Single-residue changes in a minibinder against an actinomycete hydrolase

Target, a hydrolase from Actinomycetes: MKGAPPKMLLAAIPDAWWSTPYVGARFPGSRSVKAHPGLAEGANCQFFAYEVLRLHGIDMPAWRSSELWHDTGRTTRVSAPEPLDLVLFNAGEDAWGAHVGVVVDEGRVLHLSAEMGRPAVWSMAEFAARDRYRTLIGFKRASRG

Starting binder: DIDENQEEFELYVLVLDMFDDFVKAYKKGDIKGFLKAYKNYRKEAKKNPKVRKAFLKKMVEKLR

All complexes were modeled, and the binding outcomes were predicted from them rather than measured.

1. The first candidate changed binder phenylalanine 9, which rested on target Gly24 and Ala25 from helix 1, to glutamate. Predicted binding was reduced. No reliable pose emerged, perhaps because a carboxylate suits this small nonpolar patch poorly.

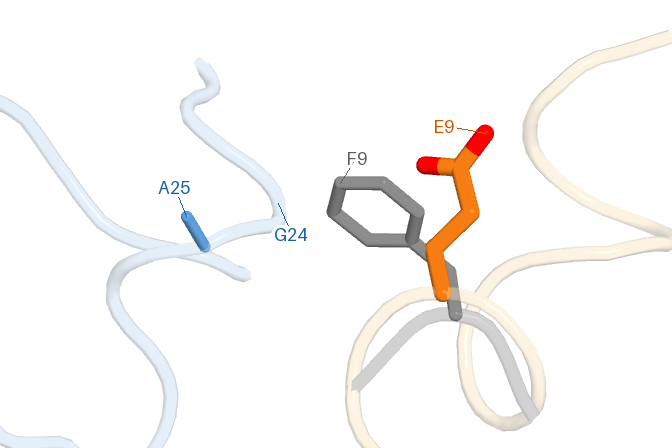
Phenylalanine 9 to glutamate near target Gly24 and Ala25, with the old side chain gray, the new one orange and target residues blue. Dashes in these pictures mark polar contacts in a single prediction; the text follows the consensus of the predictions, so the two can differ.

2. Binder glutamate 7, in helix 1, was changed to aspartate. The glutamate lay against target Arg64, Trp96 and Gly97 and hydrogen-bonded to Ser66 and the Gly97 backbone. The candidate underperformed in silico. It could not be placed with confidence, suggesting that glutamate's extra reach mattered.

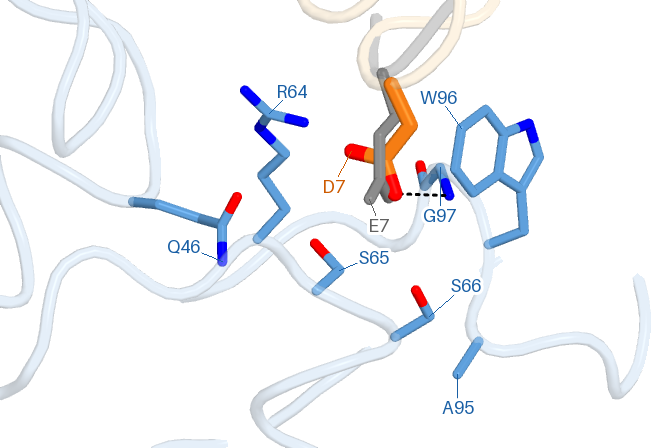
Glutamate 7 to aspartate among target Arg64, Ser66, Trp96 and Gly97.

3. Glutamate 10 to glutamine altered a helix 1 residue that touched target Phe27 and hydrogen-bonded to Asn44. The predicted gain was large, and this became the parent sequence. Gln10 lay against target Phe27 and Arg64, while binder Leu14 reached Phe27 and binder Asp17 formed a salt bridge with target Arg31. A neutral amide was probably easier to bury beside the aromatic ring than a charge.

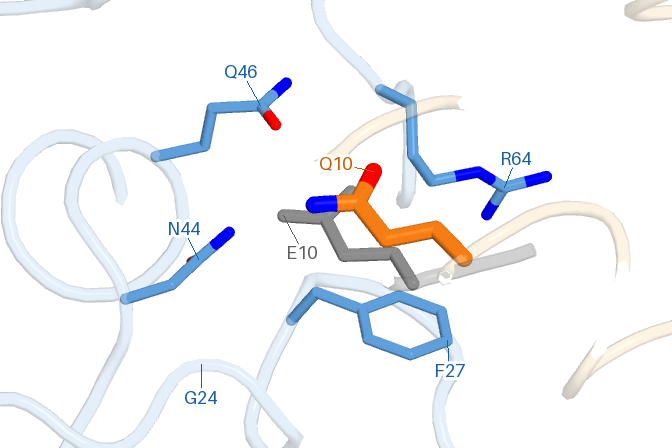
Glutamate 10 to glutamine with target Phe27, Asn44, Gln46 and Arg64.

4. Binder glutamine 6, a helix 1 residue with no stable target contact in this parent sequence, was changed to leucine. Predicted binding was essentially unchanged, and glutamine was kept. Leucine also found no lasting partner, which may explain the indifference.

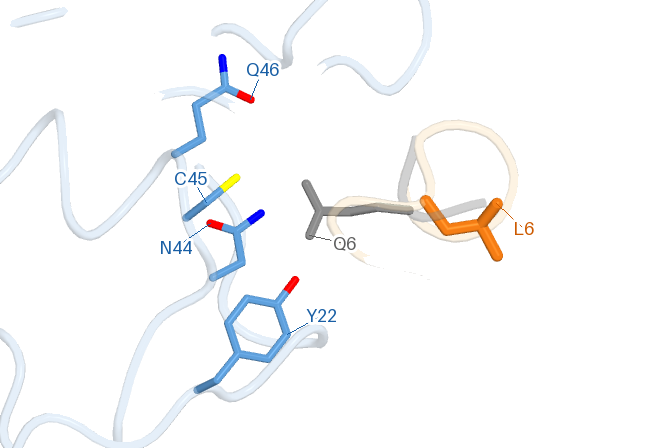
Glutamine 6 to leucine near target Tyr22, Asn44, Cys45 and Gln46.

5. Aspartate 17 to glutamate lengthened a helix 1 residue that held target Arg31 through packing, a backbone hydrogen bond and a salt bridge. By the model, the candidate was less likely to bind. Glu17 still touched and hydrogen-bonded to Arg31 but lacked the salt bridge, so the added methylene may have misplaced the charge.

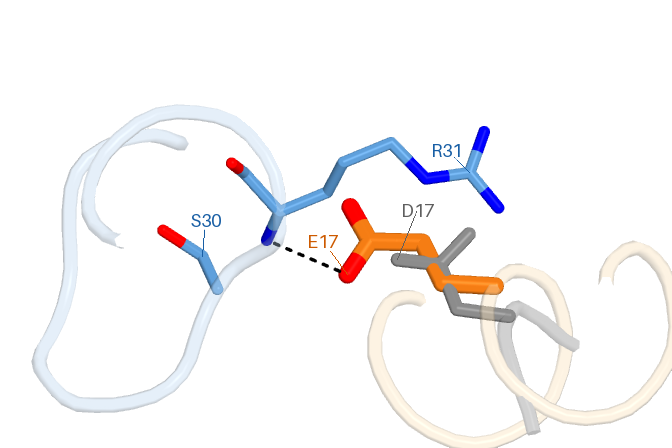
Aspartate 17 to glutamate beside target Ser30 and Arg31.

6. In binder helix 2, lysine 47 was changed to methionine. The lysine hydrogen-bonded to the backbone of target Ala62, leaned on Trp63 and sat near the similarly charged Arg64. The change was predicted to be advantageous and was carried forward. Met47 contacted target Trp63 and Glu67, and binder Asn40 gained a hydrogen bond to target Lys34. Methionine plausibly preserved the packing while removing the repulsion.

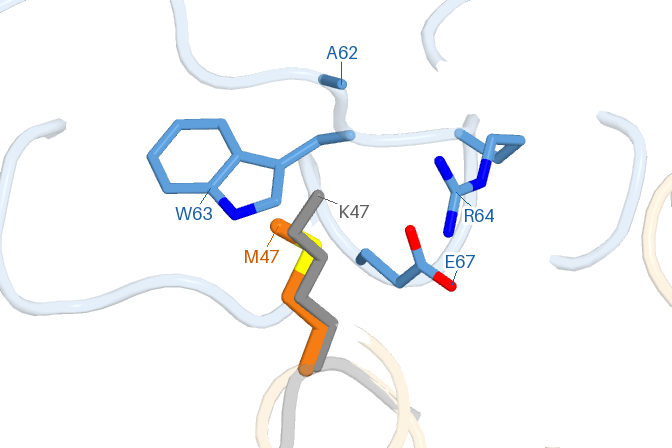
Lysine 47 to methionine with target Ala62, Trp63, Arg64 and Glu67.

7. Lysine 50 to glutamate reversed the charge of a helix 3 residue lying against target Trp96. A predicted loss followed. Glu50 only grazed the ring, probably because a shorter, negative side chain suits an electron-rich indole less well than lysine does.

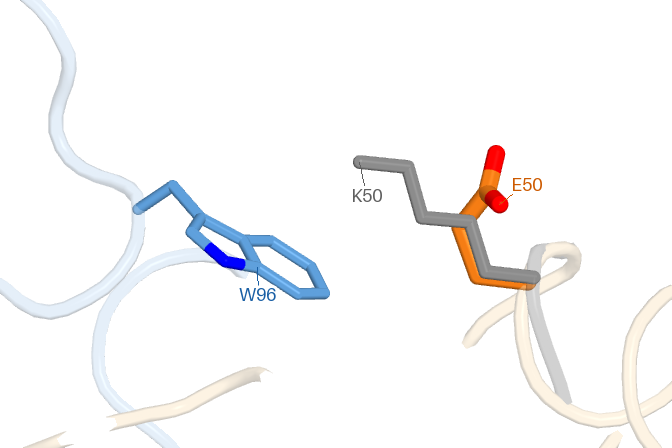
Lysine 50 to glutamate beside target Trp96.

8. Binder glutamate 8, which touched target Trp96 from helix 1, was changed to asparagine. The candidate outperformed the parent sequence in silico and replaced it. Asn8 hydrogen-bonded to Trp96, and binder Asn5 and Gln6 gained hydrogen bonds to the target backbone at Trp96 and Gly97, respectively. The shorter side chain may have let the start of the helix settle against this loop.

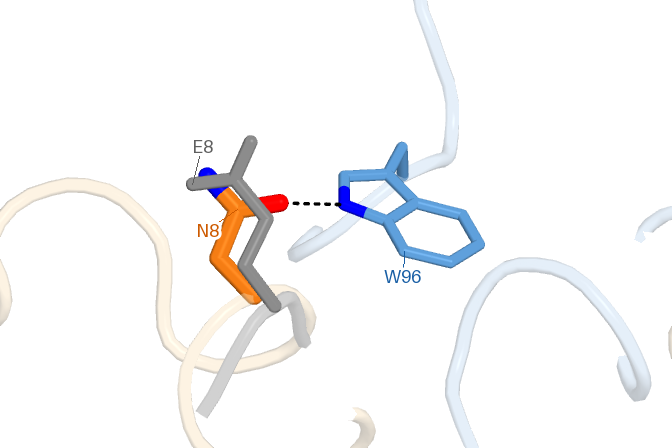
Glutamate 8 to asparagine beside target Trp96.

9. Phenylalanine 9 to glutamate was tried in the new parent sequence, where the ring rested on target Ala25. Predicted binding was sharply reduced. Glu9 touched target Gly24 instead, and binder Asn5 and Gln6 lost hydrogen bonds to the target backbone at Trp96 and Ala98. The ring's nonpolar contact may have steadied this end of the helix.

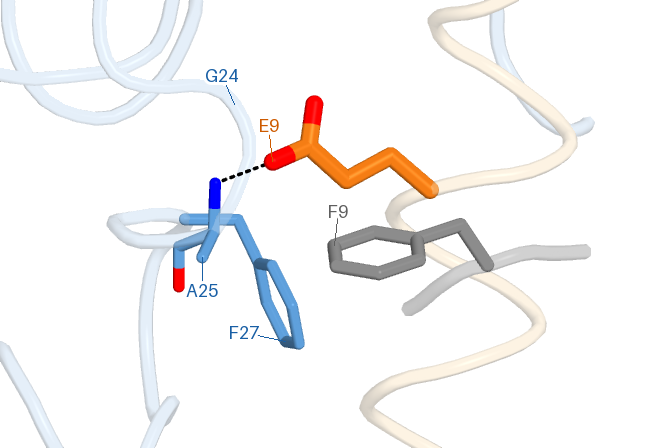
Phenylalanine 9 to glutamate near target Gly24, Ala25 and Phe27.

10. Binder asparagine 8, hydrogen-bonded to target Trp96, was changed to aspartate. The change was predicted to be tolerated, with no clear gain, and was not kept. Asp8 made the same contact, suggesting that short length and hydrogen bonding mattered more here than charge.

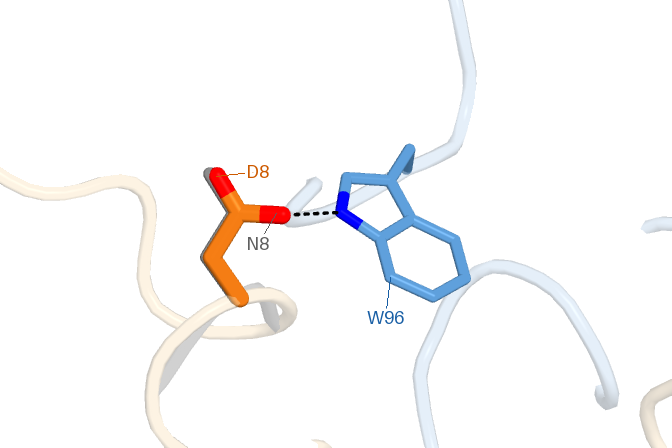
Asparagine 8 to aspartate beside target Trp96.

11. Glutamate 7 to aspartate was also repeated. The glutamate now touched target Arg64, Ser66 and Trp96 and hydrogen-bonded to the Ser66 side chain and the Ser66 and Gly97 backbone. The result was a predicted loss. Asp7 kept the backbone bonds but lost the Ser66 side-chain bond and the Arg64 contact, again consistent with insufficient reach.

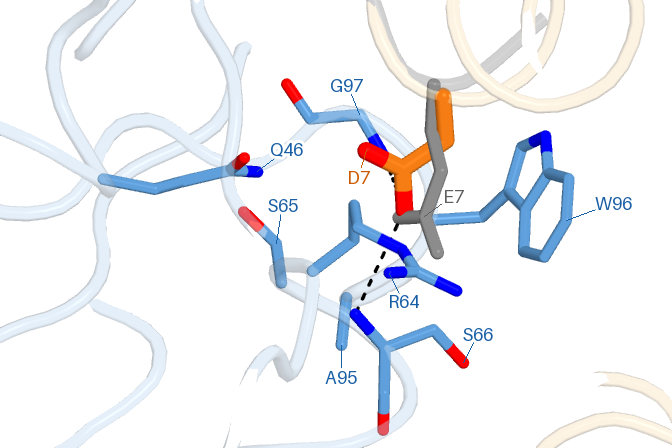
Glutamate 7 to aspartate with target Arg64, Ser66, Trp96 and Gly97.

12. Leucine 14 to tyrosine enlarged a helix 1 residue seated on target Phe27. The model made this candidate much less likely to bind. Tyr14 retained Phe27, touched target Arg64 and hydrogen-bonded to the Pro28 backbone, but binder Asn40 and Met47 lost contact with target Lys34 and Trp63, respectively. The bulkier ring may have disturbed the fit of helix 2.

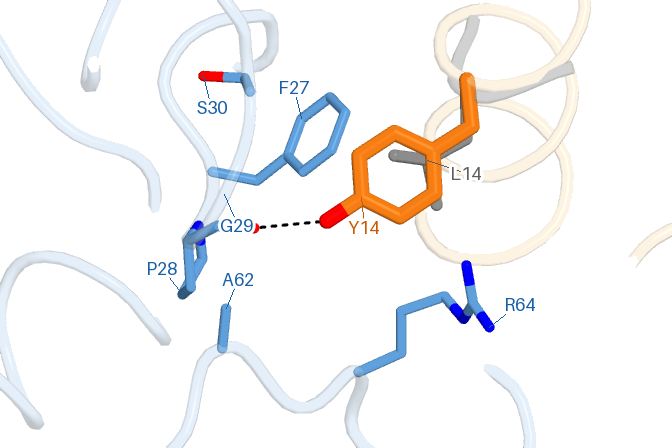
Leucine 14 to tyrosine near target Phe27, Pro28 and Arg64.

13. Binder glutamate 7, hydrogen-bonded to target Ser66 and Gly97 but close to the negative Glu67, was changed to methionine. This was predicted to be severely damaging. The model found no dependable pose. Methionine cannot reproduce the carboxylate's hydrogen bonds, which probably outweighed any relief from repulsion.

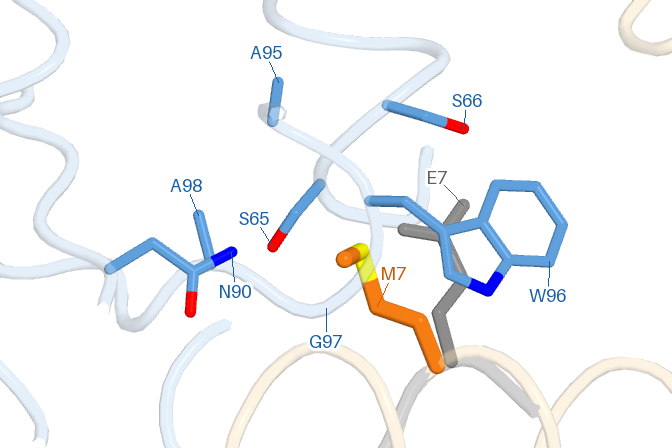
Glutamate 7 to methionine, laid onto the parent sequence's pose, with target Ser66, Trp96 and Gly97.

14. Leucine 14 to phenylalanine replaced the binder's aliphatic contact with target Phe27 by an aromatic one. The candidate underperformed by a wide margin in silico. Phe14 still met Phe27, but binder Gln10 lost a hydrogen bond to target Gln46. Together with the tyrosine result, this pointed to ring bulk or shape rather than the hydroxyl.

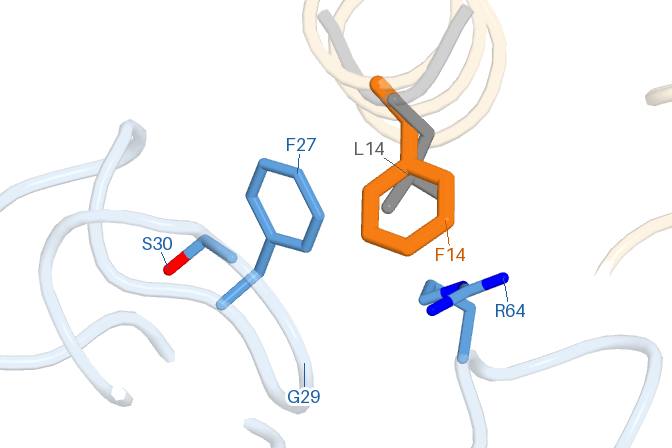
Leucine 14 to phenylalanine near target Phe27, Gly29, Ser30 and Arg64.

15. Binder valine 13, another helix 1 residue against target Phe27, was changed to alanine. A large predicted loss resulted. Ala13 still touched Phe27, and binder Asp3 gained a salt bridge to target Arg132, but binder Asn5 and Gln6 lost their bonds to the target backbone at Trp96 and Gly97. Valine's branched side chain may have been needed to seat the helix.

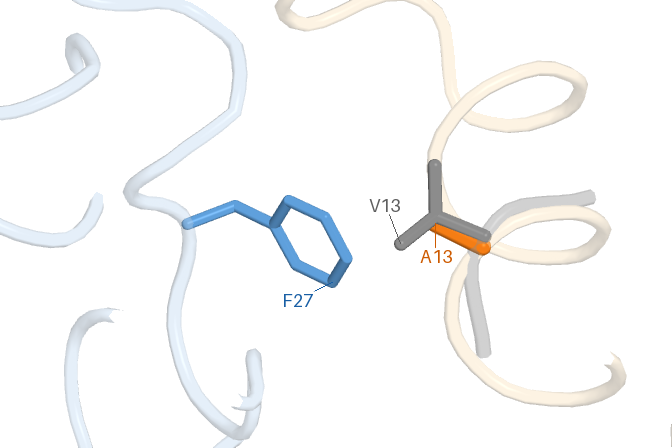
Valine 13 to alanine beside target Phe27.

16. Asparagine 5 to threonine altered the binder loop before helix 1, where the asparagine lay against target Trp96 and hydrogen-bonded to its backbone. Predicted binding was reduced. Thr5 made no persistent contact, probably because its short, branched side chain could not reach as the amide did.

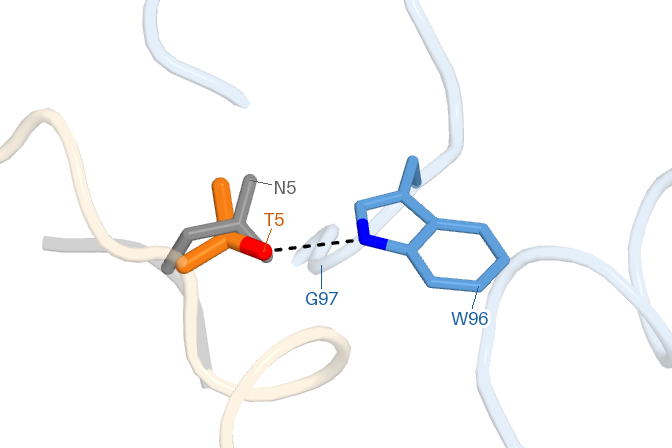
Asparagine 5 to threonine near target Trp96 and Gly97.

17. Binder glutamate 44, which formed a salt bridge from helix 2 to target Arg64, was changed to arginine. The candidate was far less likely to bind, by the model. Arg44 paired with target Glu67 and hydrogen-bonded to the Ala62 backbone, but sat near the positive Arg64. The pose shifted, giving binder Glu4 new contacts while Asn5 and Gln6 lost hydrogen bonds. Replacing attraction with repulsion likely drove the shift.

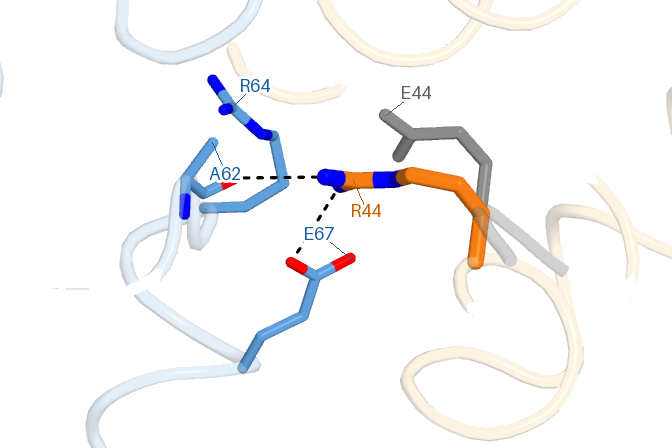
Glutamate 44 to arginine with target Ala62, Arg64 and Glu67.

18. Asparagine 8 to histidine exchanged the binder amide hydrogen-bonded to target Trp96 for a ring. The change was predicted to be damaging. His8 scarcely contacted Trp96, and binder Gln6 lost its hold on target Gly97 and Ala98. Like glutamate, histidine may have been too large for a close fit.

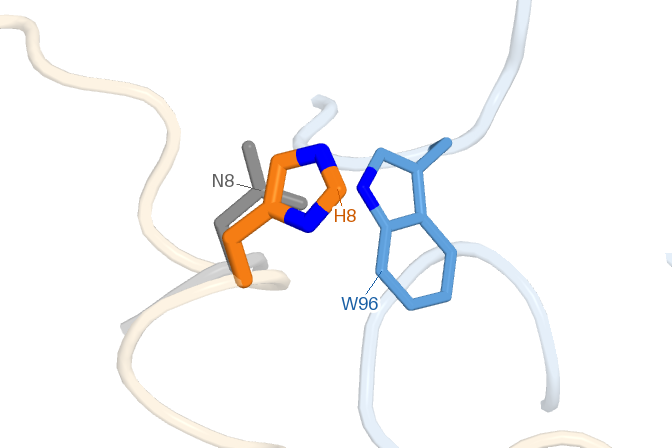
Asparagine 8 to histidine beside target Trp96.

The best design was candidate 8, which combined glutamate 10 to glutamine, lysine 47 to methionine and glutamate 8 to asparagine. Its predicted binding was greatly improved over the start, and its interface was modeled with confidence.

Final binder: DIDENQENFQLYVLVLDMFDDFVKAYKKGDIKGFLKAYKNYRKEAKMNPKVRKAFLKKMVEKLR

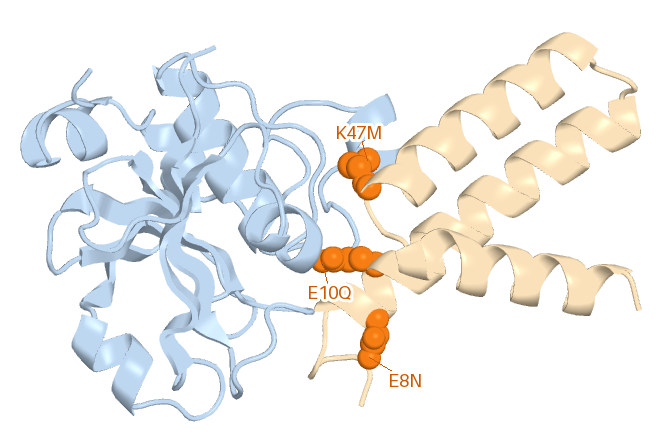
The final complex, with the target pale blue, the binder pale orange and the side chains that differ from the start as orange spheres.

The predictions favored a binder whose first helix engaged three parts of the target. At target Ser66 and the Trp96 to Ala98 loop, they favored hydrogen-bonding side chains of particular lengths: asparagine at binder position 5, glutamate at 7, and asparagine or aspartate at 8. Around target Ala25 and Phe27, they favored an uncharged face of binder Phe9, Gln10, Val13 and Leu14. At target Arg31, aspartate was preferred to glutamate at binder position 17, with Asp20 and Asp21 supplying the final model's salt bridges. The other helices contributed an acid at 44 for target Arg64, methionine at 47 for target Trp63 and lysine at 50 for target Trp96. The predictions argued against glutamate at binder positions 9, 10 and 50, positive charge near target Arg64, larger side chains at 8 and 14, shorter ones at 5, 7 and 13, and removal of the carboxylate at 7.